Editing a minibinder against a bacterial plasmid stabilization protein

The starting design is a 92-residue minibinder that lies against its target, a bacterial plasmid stabilization protein, using mainly its first strand and second helix.

Target sequence: MYKVVLTKQAENFFNLVMKSQPQMGLRISKVIDLLSEEPQCGVPLHGELKGLYKYRVGTYRIIYQISHSKLIITVIDK

Starting binder sequence: SPEEDALKLIIIRQRGNILHISVEIADENGKVVIAEGDVNISSEALIDRSIDRLMRRIRKKIRELRLLGLAPYIRRLLRGLVQEIVKEDAEQ

On that strand, the binder's Ile12 and Gln14 form backbone hydrogen bonds with the target's Val75 and Asp77, while its Leu9 and Ile11 rest against the target's Gln9, Ala10, Phe13 and Ile73. On the helix, the binder's Leu81 and Ile85 cover a hydrophobic patch that includes the target's Leu49, Ile63 and Ile76. Nearby, the binder's Glu84, Glu88 and Asp89 form salt bridges with the target's Lys54, Arg61 and Lys78.

Every structure and binding outcome described here is a computational prediction, not a measurement. Each variant is made from, and compared with, the best design so far, called the baseline. All edits are to the binder.

1. What does K8Y+L9F do on the first strand? The variant comes out ahead in the prediction. Phe9 keeps the old leucine's contacts with the target's Gln9, Ala10 and Ile73 and also reaches Thr7, Phe13 and Val75. Tyr8 only grazes the target's Ile72 and Ile73, where the lysine lay against Thr7. The binder's Arg79 gains contact with the target's Glu48, while its Leu81 loses the target's Thr74. Wider coverage may help, but neither edit can be credited separately. Both enter the baseline.

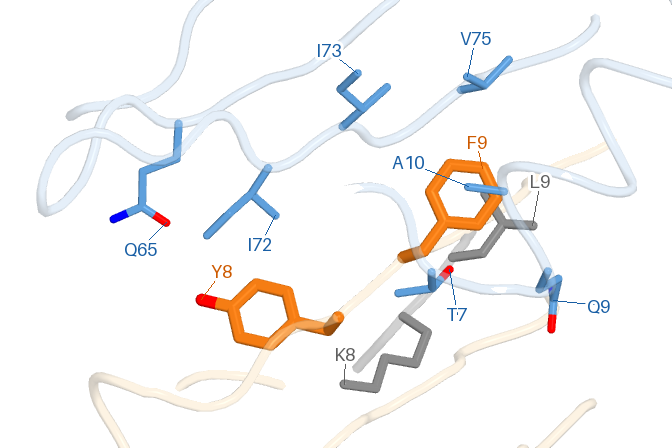
K8Y+L9F near the target's Thr7, Gln9, Ile73 and Val75, with old side chains in gray, new ones in orange and target residues in blue. These views use one predicted model apiece and draw its polar contacts as dashes; the text counts only contacts that most of the models share.

2. How does E24H fare on the second strand? It underperforms in silico by a wide margin. Glu24 hydrogen-bonds to the target's Thr7 and to the backbone of Gln9, whereas histidine merely leans on Gln9. The binder's Arg76 and Arg79 also lose close contact with the target's Glu48. A carboxylate probably accepts these hydrogen bonds in a way the ring cannot match.

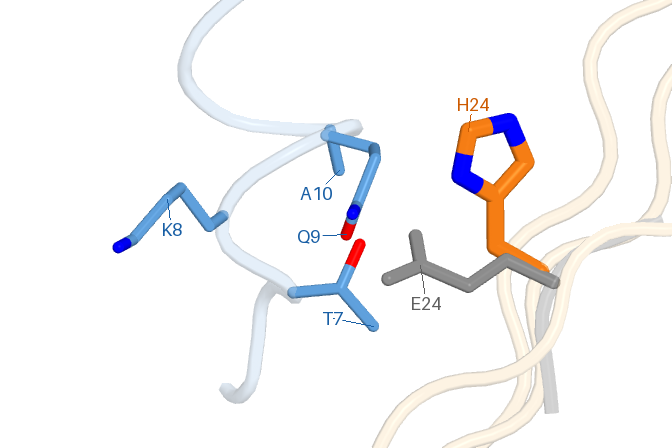
E24H beside the target's Thr7, Lys8, Gln9 and Ala10.

3. Does I34L, on the third strand, make a difference? The prediction is essentially unchanged. Ile34 only brushes the target's Gln9, and leucine makes no lasting contact. Exchanging similar hydrophobic residues at the fringe seems to matter little, and the baseline keeps isoleucine.

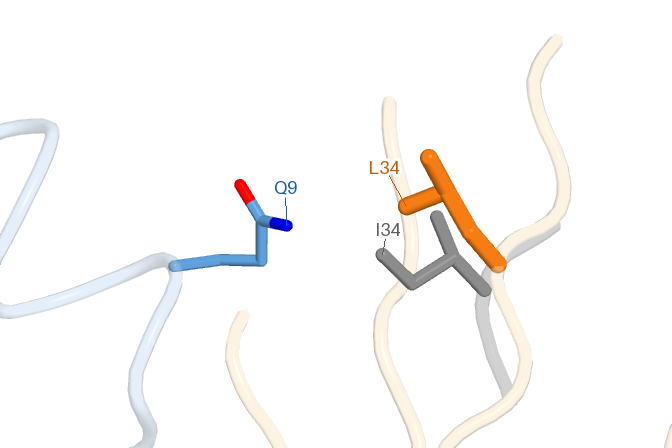
I34L with the target's Gln9.

4. What happens with I10A+A26E? This variant is expected to be a much weaker binder. Ile10, on the first strand, rests on the target's Thr74 and makes a backbone hydrogen bond with Val75; alanine hardly reaches either. Position 26, on the second strand, stays clear of the target with either residue. Loosened strand pairing is a plausible cause, though the new glutamate could also disturb the binder's own fold.

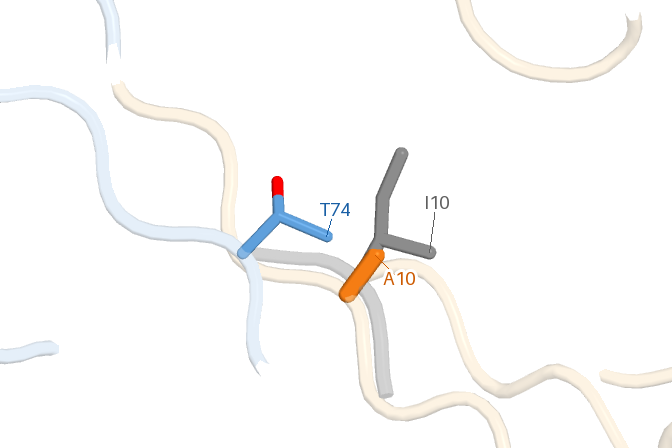
I10A next to the target's Thr74.

5. What comes of reversing two charges with E24R+R79D? The calculation strongly disfavors the pair and cannot place the binder reliably. In the baseline, Glu24 hydrogen-bonds to the target's Thr7 and Gln9, and Arg79, on the second helix, forms a salt bridge with the target's Glu48. Arginine is a donor where an acceptor sat, and aspartate could repel Glu48, so either edit might be responsible.

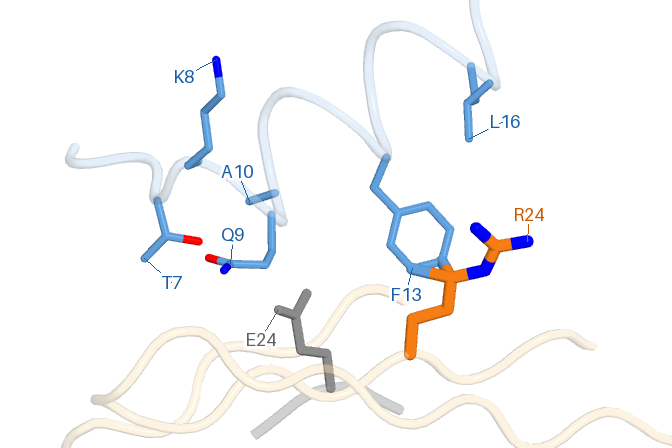
E24R with the target's Thr7, Lys8, Gln9 and Phe13.

6. How does Q14R affect the first strand? It is predicted to impair binding. Gln14 pairs through its backbone with the target's Asp77, while Arg14 makes only glancing contact there. The salt bridge from the binder's Asp89 to the target's Lys78 also disappears. Arginine might seem a natural partner for Asp77, but a positive charge close to Lys78 may unsettle this end of the interface.

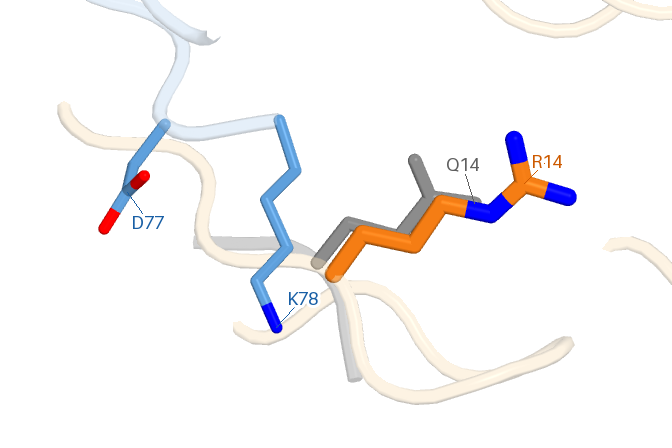
Q14R beside the target's Asp77 and Lys78.

7. What is the effect of G80W in the second helix? The variant falls far behind in the prediction, with no dependable bound arrangement. Gly80 lightly meets the target's Glu48 and Leu49. Having no side chain probably lets the helix approach this loop closely, leaving too little room for tryptophan.

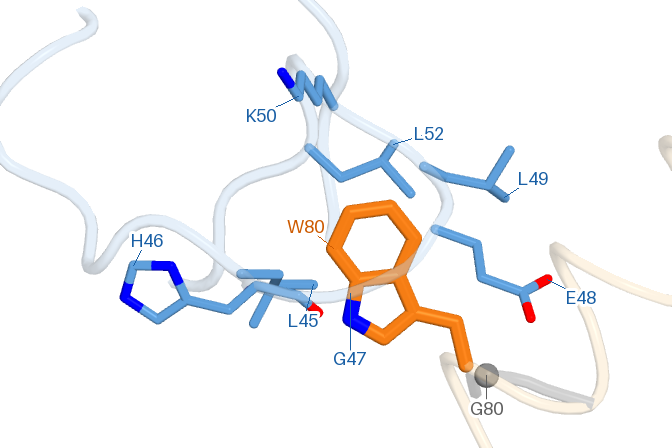
G80W near the target's Leu45, Glu48, Leu49 and Leu52.

8. Where does E84Y+I85V, further along that helix, leave the design? It underperforms the baseline in silico. Tyr84 lies against the target's Leu49, Lys54 and Ile76, but offers Lys54 a hydrogen bond in place of glutamate's salt bridge. The binder's Glu88 loses its bridge to Lys54 too. Val85 still meets the target's Ile76, and the binder's Tyr8 gains a hydrogen bond to the target's Gln65. The added contacts apparently do not repay the lost charge pairing, although the smaller valine may share the blame.

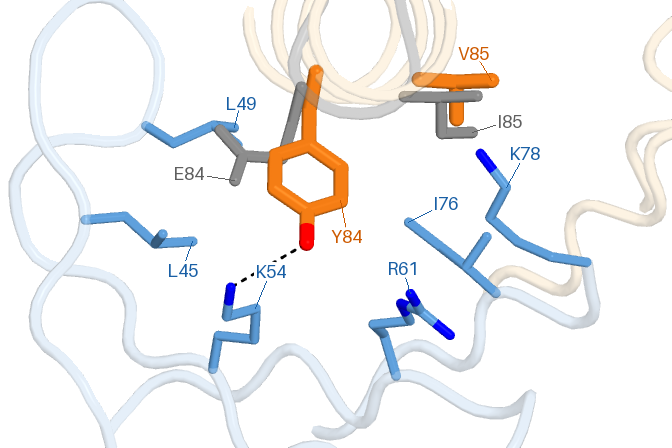
E84Y+I85V among the target's Leu49, Lys54, Arg61 and Ile76.

9. How does the design respond to the smaller residues of I12G+L77V? The calculation disfavors them. Ile12 rests on the target's Ile76 and pairs by its backbone with Val75 and Asp77; glycine retains only the Asp77 link. On the second helix, Leu77 skims the target's Leu49 and Leu52, and valine skims only Leu49. Despite new contacts elsewhere, flexible glycine may weaken the strand pairing, though its effect is not isolated here.

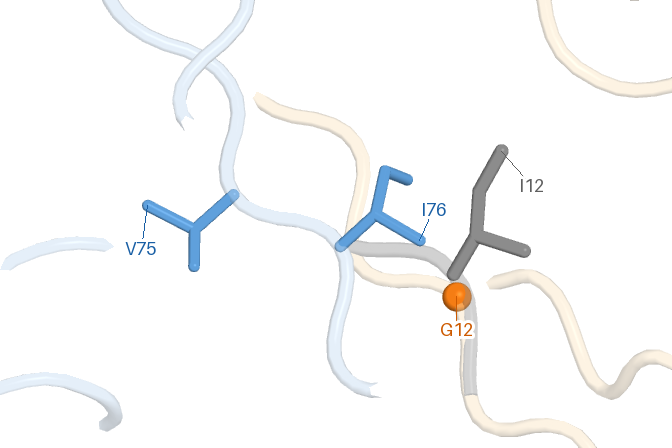
I12G beside the target's Val75 and Ile76.

10. What does the prediction make of Q14N+L77R? It puts the variant far behind and finds no trustworthy placement on the target. Asparagine shortens a residue whose backbone pairs with the target's Asp77, and arginine brings a charge close to the target's hydrophobic Leu49 and Leu52. Either could be disruptive, and there are no reliable new contacts to tell them apart.

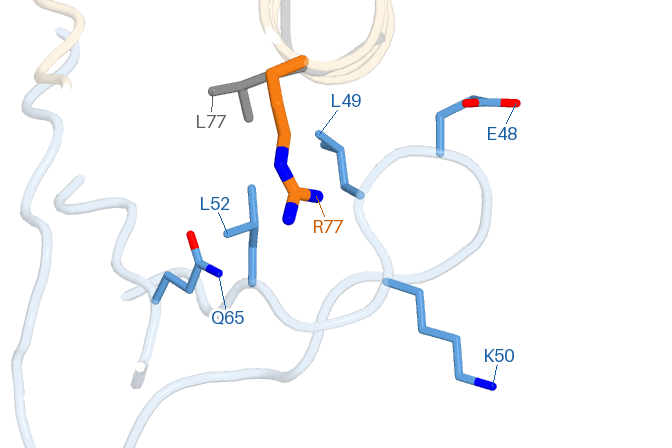
L77R near the target's Glu48, Leu49, Lys50 and Leu52.

11. What follows from combining I12A+E24H? The pair is predicted to impair binding severely. Like glycine before it, Ala12 keeps the backbone bond to the target's Asp77 but loses Val75 and Ile76. His24 again lacks glutamate's hydrogen bonds to the target's Thr7 and Gln9, and the binder's Arg79 parts from the target's Glu48. Since E24H alone caused a large drop, the cost of alanine remains uncertain.

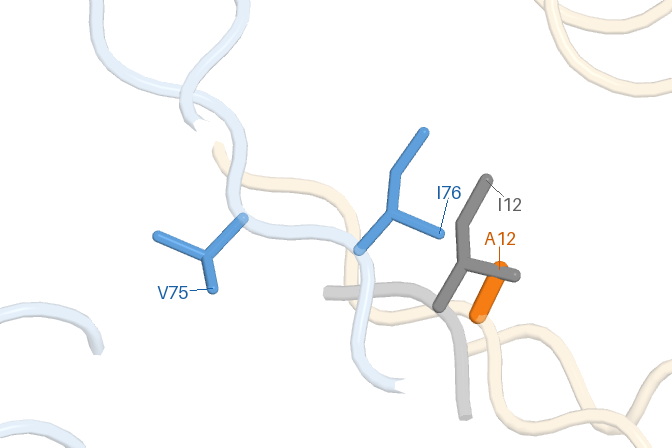
I12A next to the target's Val75 and Ile76.

12. Does S22N on the second strand change anything? It is expected to be a weaker binder. Ser22 has no persistent contact with the target in this baseline, and asparagine just reaches the target's Gln9. The binder's Glu84 also settles against the target's Lys54. These small changes do not explain the decline.

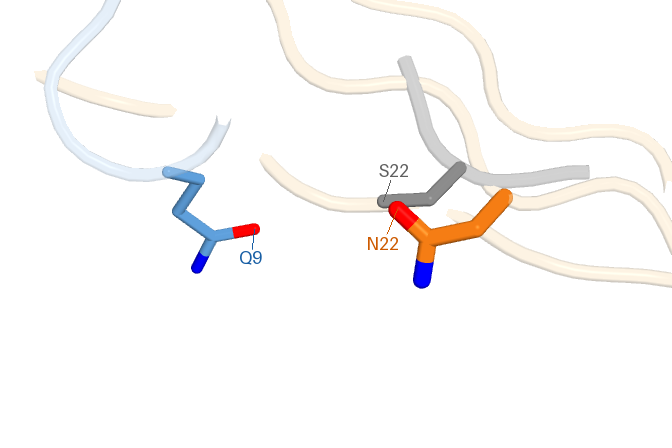
S22N with the target's Gln9.

13. How does F9S play out on the first strand? The variant outperforms the baseline in silico. Serine gives up the ring's contacts with the target's Ala10, Phe13, Ile73 and Val75, but hydrogen-bonds to Thr7 and Gln9. Further hydrogen bonds appear from the binder's Tyr8, Ser22 and Glu24 to the target's Gln65, Gln9 and Lys8 backbone, respectively. A small hydroxyl side chain seems to let these polar groups fit together, outweighing the lost hydrophobic coverage. Ser9 joins Tyr8 in the baseline.

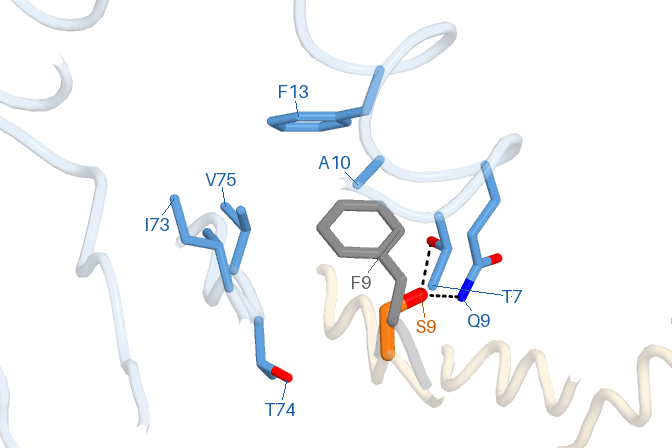
F9S among the target's Thr7, Gln9, Ala10, Phe13 and Ile73.

14. What results from I85E in the second helix? It is heavily disfavored by the calculation. Glutamate still touches the target's Ile76, as isoleucine did, but partly burying a charge against a hydrophobic side chain is probably costly. The backbone bond between the binder's Ile10 and the target's Val75 is also lost, suggesting that the disturbance spreads to the strand.

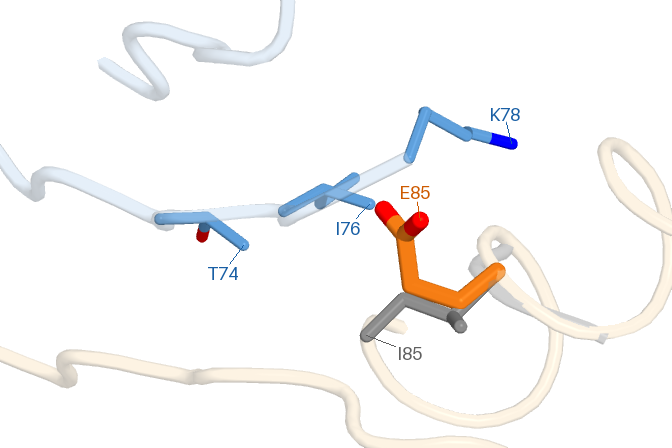
I85E near the target's Thr74, Ile76 and Lys78.

15. How does a hydrophobic residue do on the second strand, with E24L? The variant comes out far behind in the prediction. Glu24 hydrogen-bonds to the backbone of the target's Lys8 and Gln9, which a leucine side chain cannot do. The binder shifts, and Leu24 meets the target's Phe13 instead. The binder's Ser9 and Tyr8 lose their hydrogen bonds to the target's Thr7 and Gln65, so the glutamate appears to anchor this whole region.

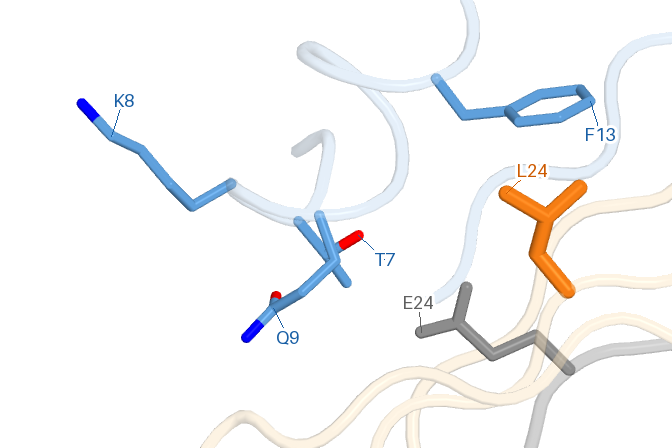
E24L with the target's Thr7, Lys8, Gln9 and Phe13.

16. Does V32T matter on the third strand? It is predicted to improve binding. Neither valine nor the similarly shaped but more polar threonine keeps contact with the target. Elsewhere, the binder's Arg13 comes to rest on the target's Phe13, and its Glu24 loses side-on contact with the target's Lys8. The contacts offer no clear reason for the gain, which may be indirect. Thr32 is carried into the baseline.

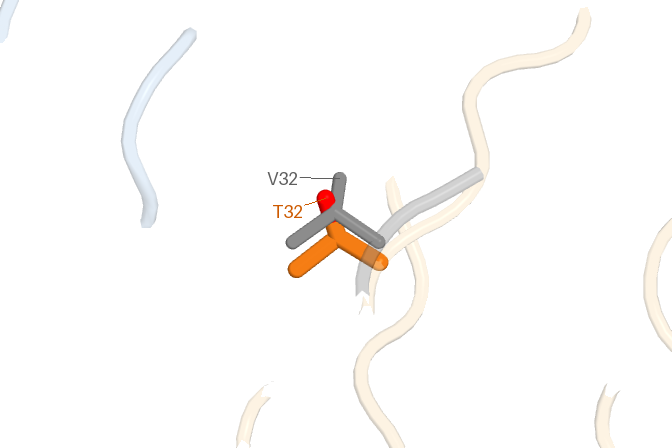
V32T, with no target residue near enough to be drawn.

17. What happens on both strand and helix with Y8S+R79Q? The variant underperforms badly in silico. Ser8 lacks tyrosine's hydrogen bond to the target's Gln65 and only grazes Thr7 and Ile72. Neutral Gln79 leaves the target altogether, giving up the salt bridge with Glu48. The binder's Ile10 also loses its backbone bonds to the target's Thr74 and Val75. Both original side chains may be useful for their reach, but their shares cannot be separated.

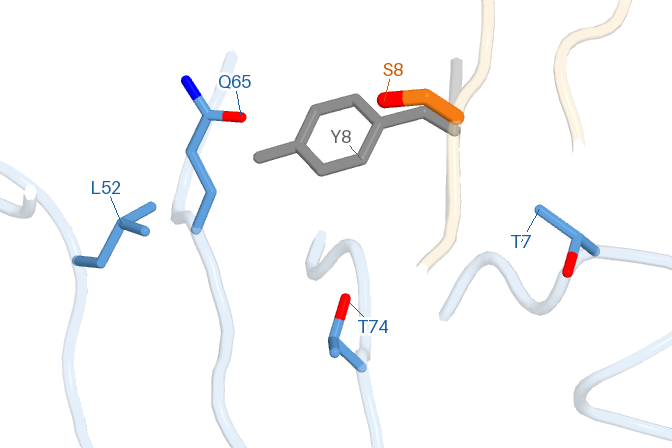
Y8S near the target's Thr7, Leu52, Gln65 and Thr74.

18. How does R13W compare on the first strand? It comes out behind in the prediction. Tryptophan keeps arginine's contact with the target's Phe13 and adds Asp77, but the binder's Ile10 loses its backbone hydrogen bond to the target's Thr74. The rigid ring may nudge the strand out of its preferred position.

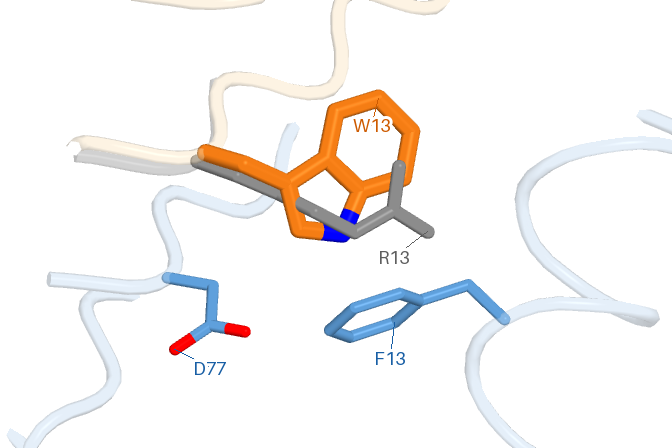
R13W beside the target's Phe13 and Asp77.

The best design overall is variant 16, which carries K8Y+L9S+V32T relative to the start. It is expected to be a much stronger binder than the starting design, and its interface is predicted with confidence.

Final binder sequence: SPEEDALYSIIIRQRGNILHISVEIADENGKTVIAEGDVNISSEALIDRSIDRLMRRIRKKIRELRLLGLAPYIRRLLRGLVQEIVKEDAEQ

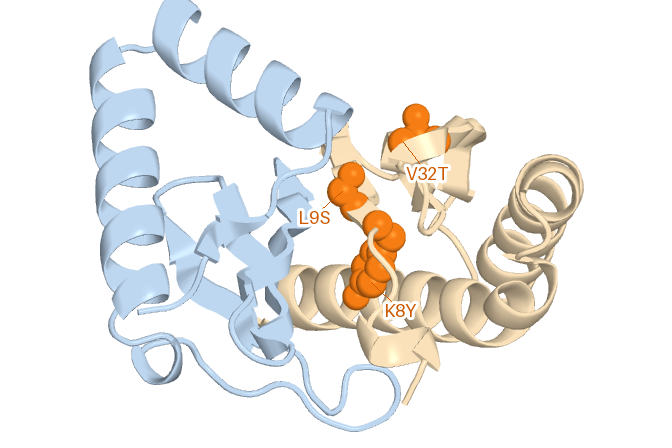
The final complex, with the target in pale blue, the binder in pale orange and side chains that differ from the start as orange spheres.

What does this target want from a binder? The predictions favor a strand that pairs with the target's Val75 and Asp77, with isoleucine at binder positions 10 and 12 and glutamine at 14. Around the target's Thr7, Lys8 and Gln9, they favor hydrogen bonding from a small serine at binder position 9 and, most clearly, glutamate at 24. The binder's Tyr8 reaches the target's Gln65, and its Ile11 and Arg13 cover the target's Phe13. Threonine is preferred to valine at binder position 32, for reasons that remain unclear.

On the helix, the predictions favor a compact glycine at 80 and hydrophobic Leu81 and Ile85 against the target's Leu49, Ile63 and Ile76. Complementary charges border this patch: the binder's Arg79 faces the target's Glu48, and its Glu84, Glu88 and Asp89 face the target's Lys54, Arg61 and Lys78.

Among single edits, the calculations disfavor replacing the binder's Glu24, adding bulk at 13, 22 or 80, and placing arginine at 14 or glutamate at 85. Paired edits also suggest, less certainly, avoiding smaller residues at 8, 10 and 12 and keeping the charges at 79 and 84.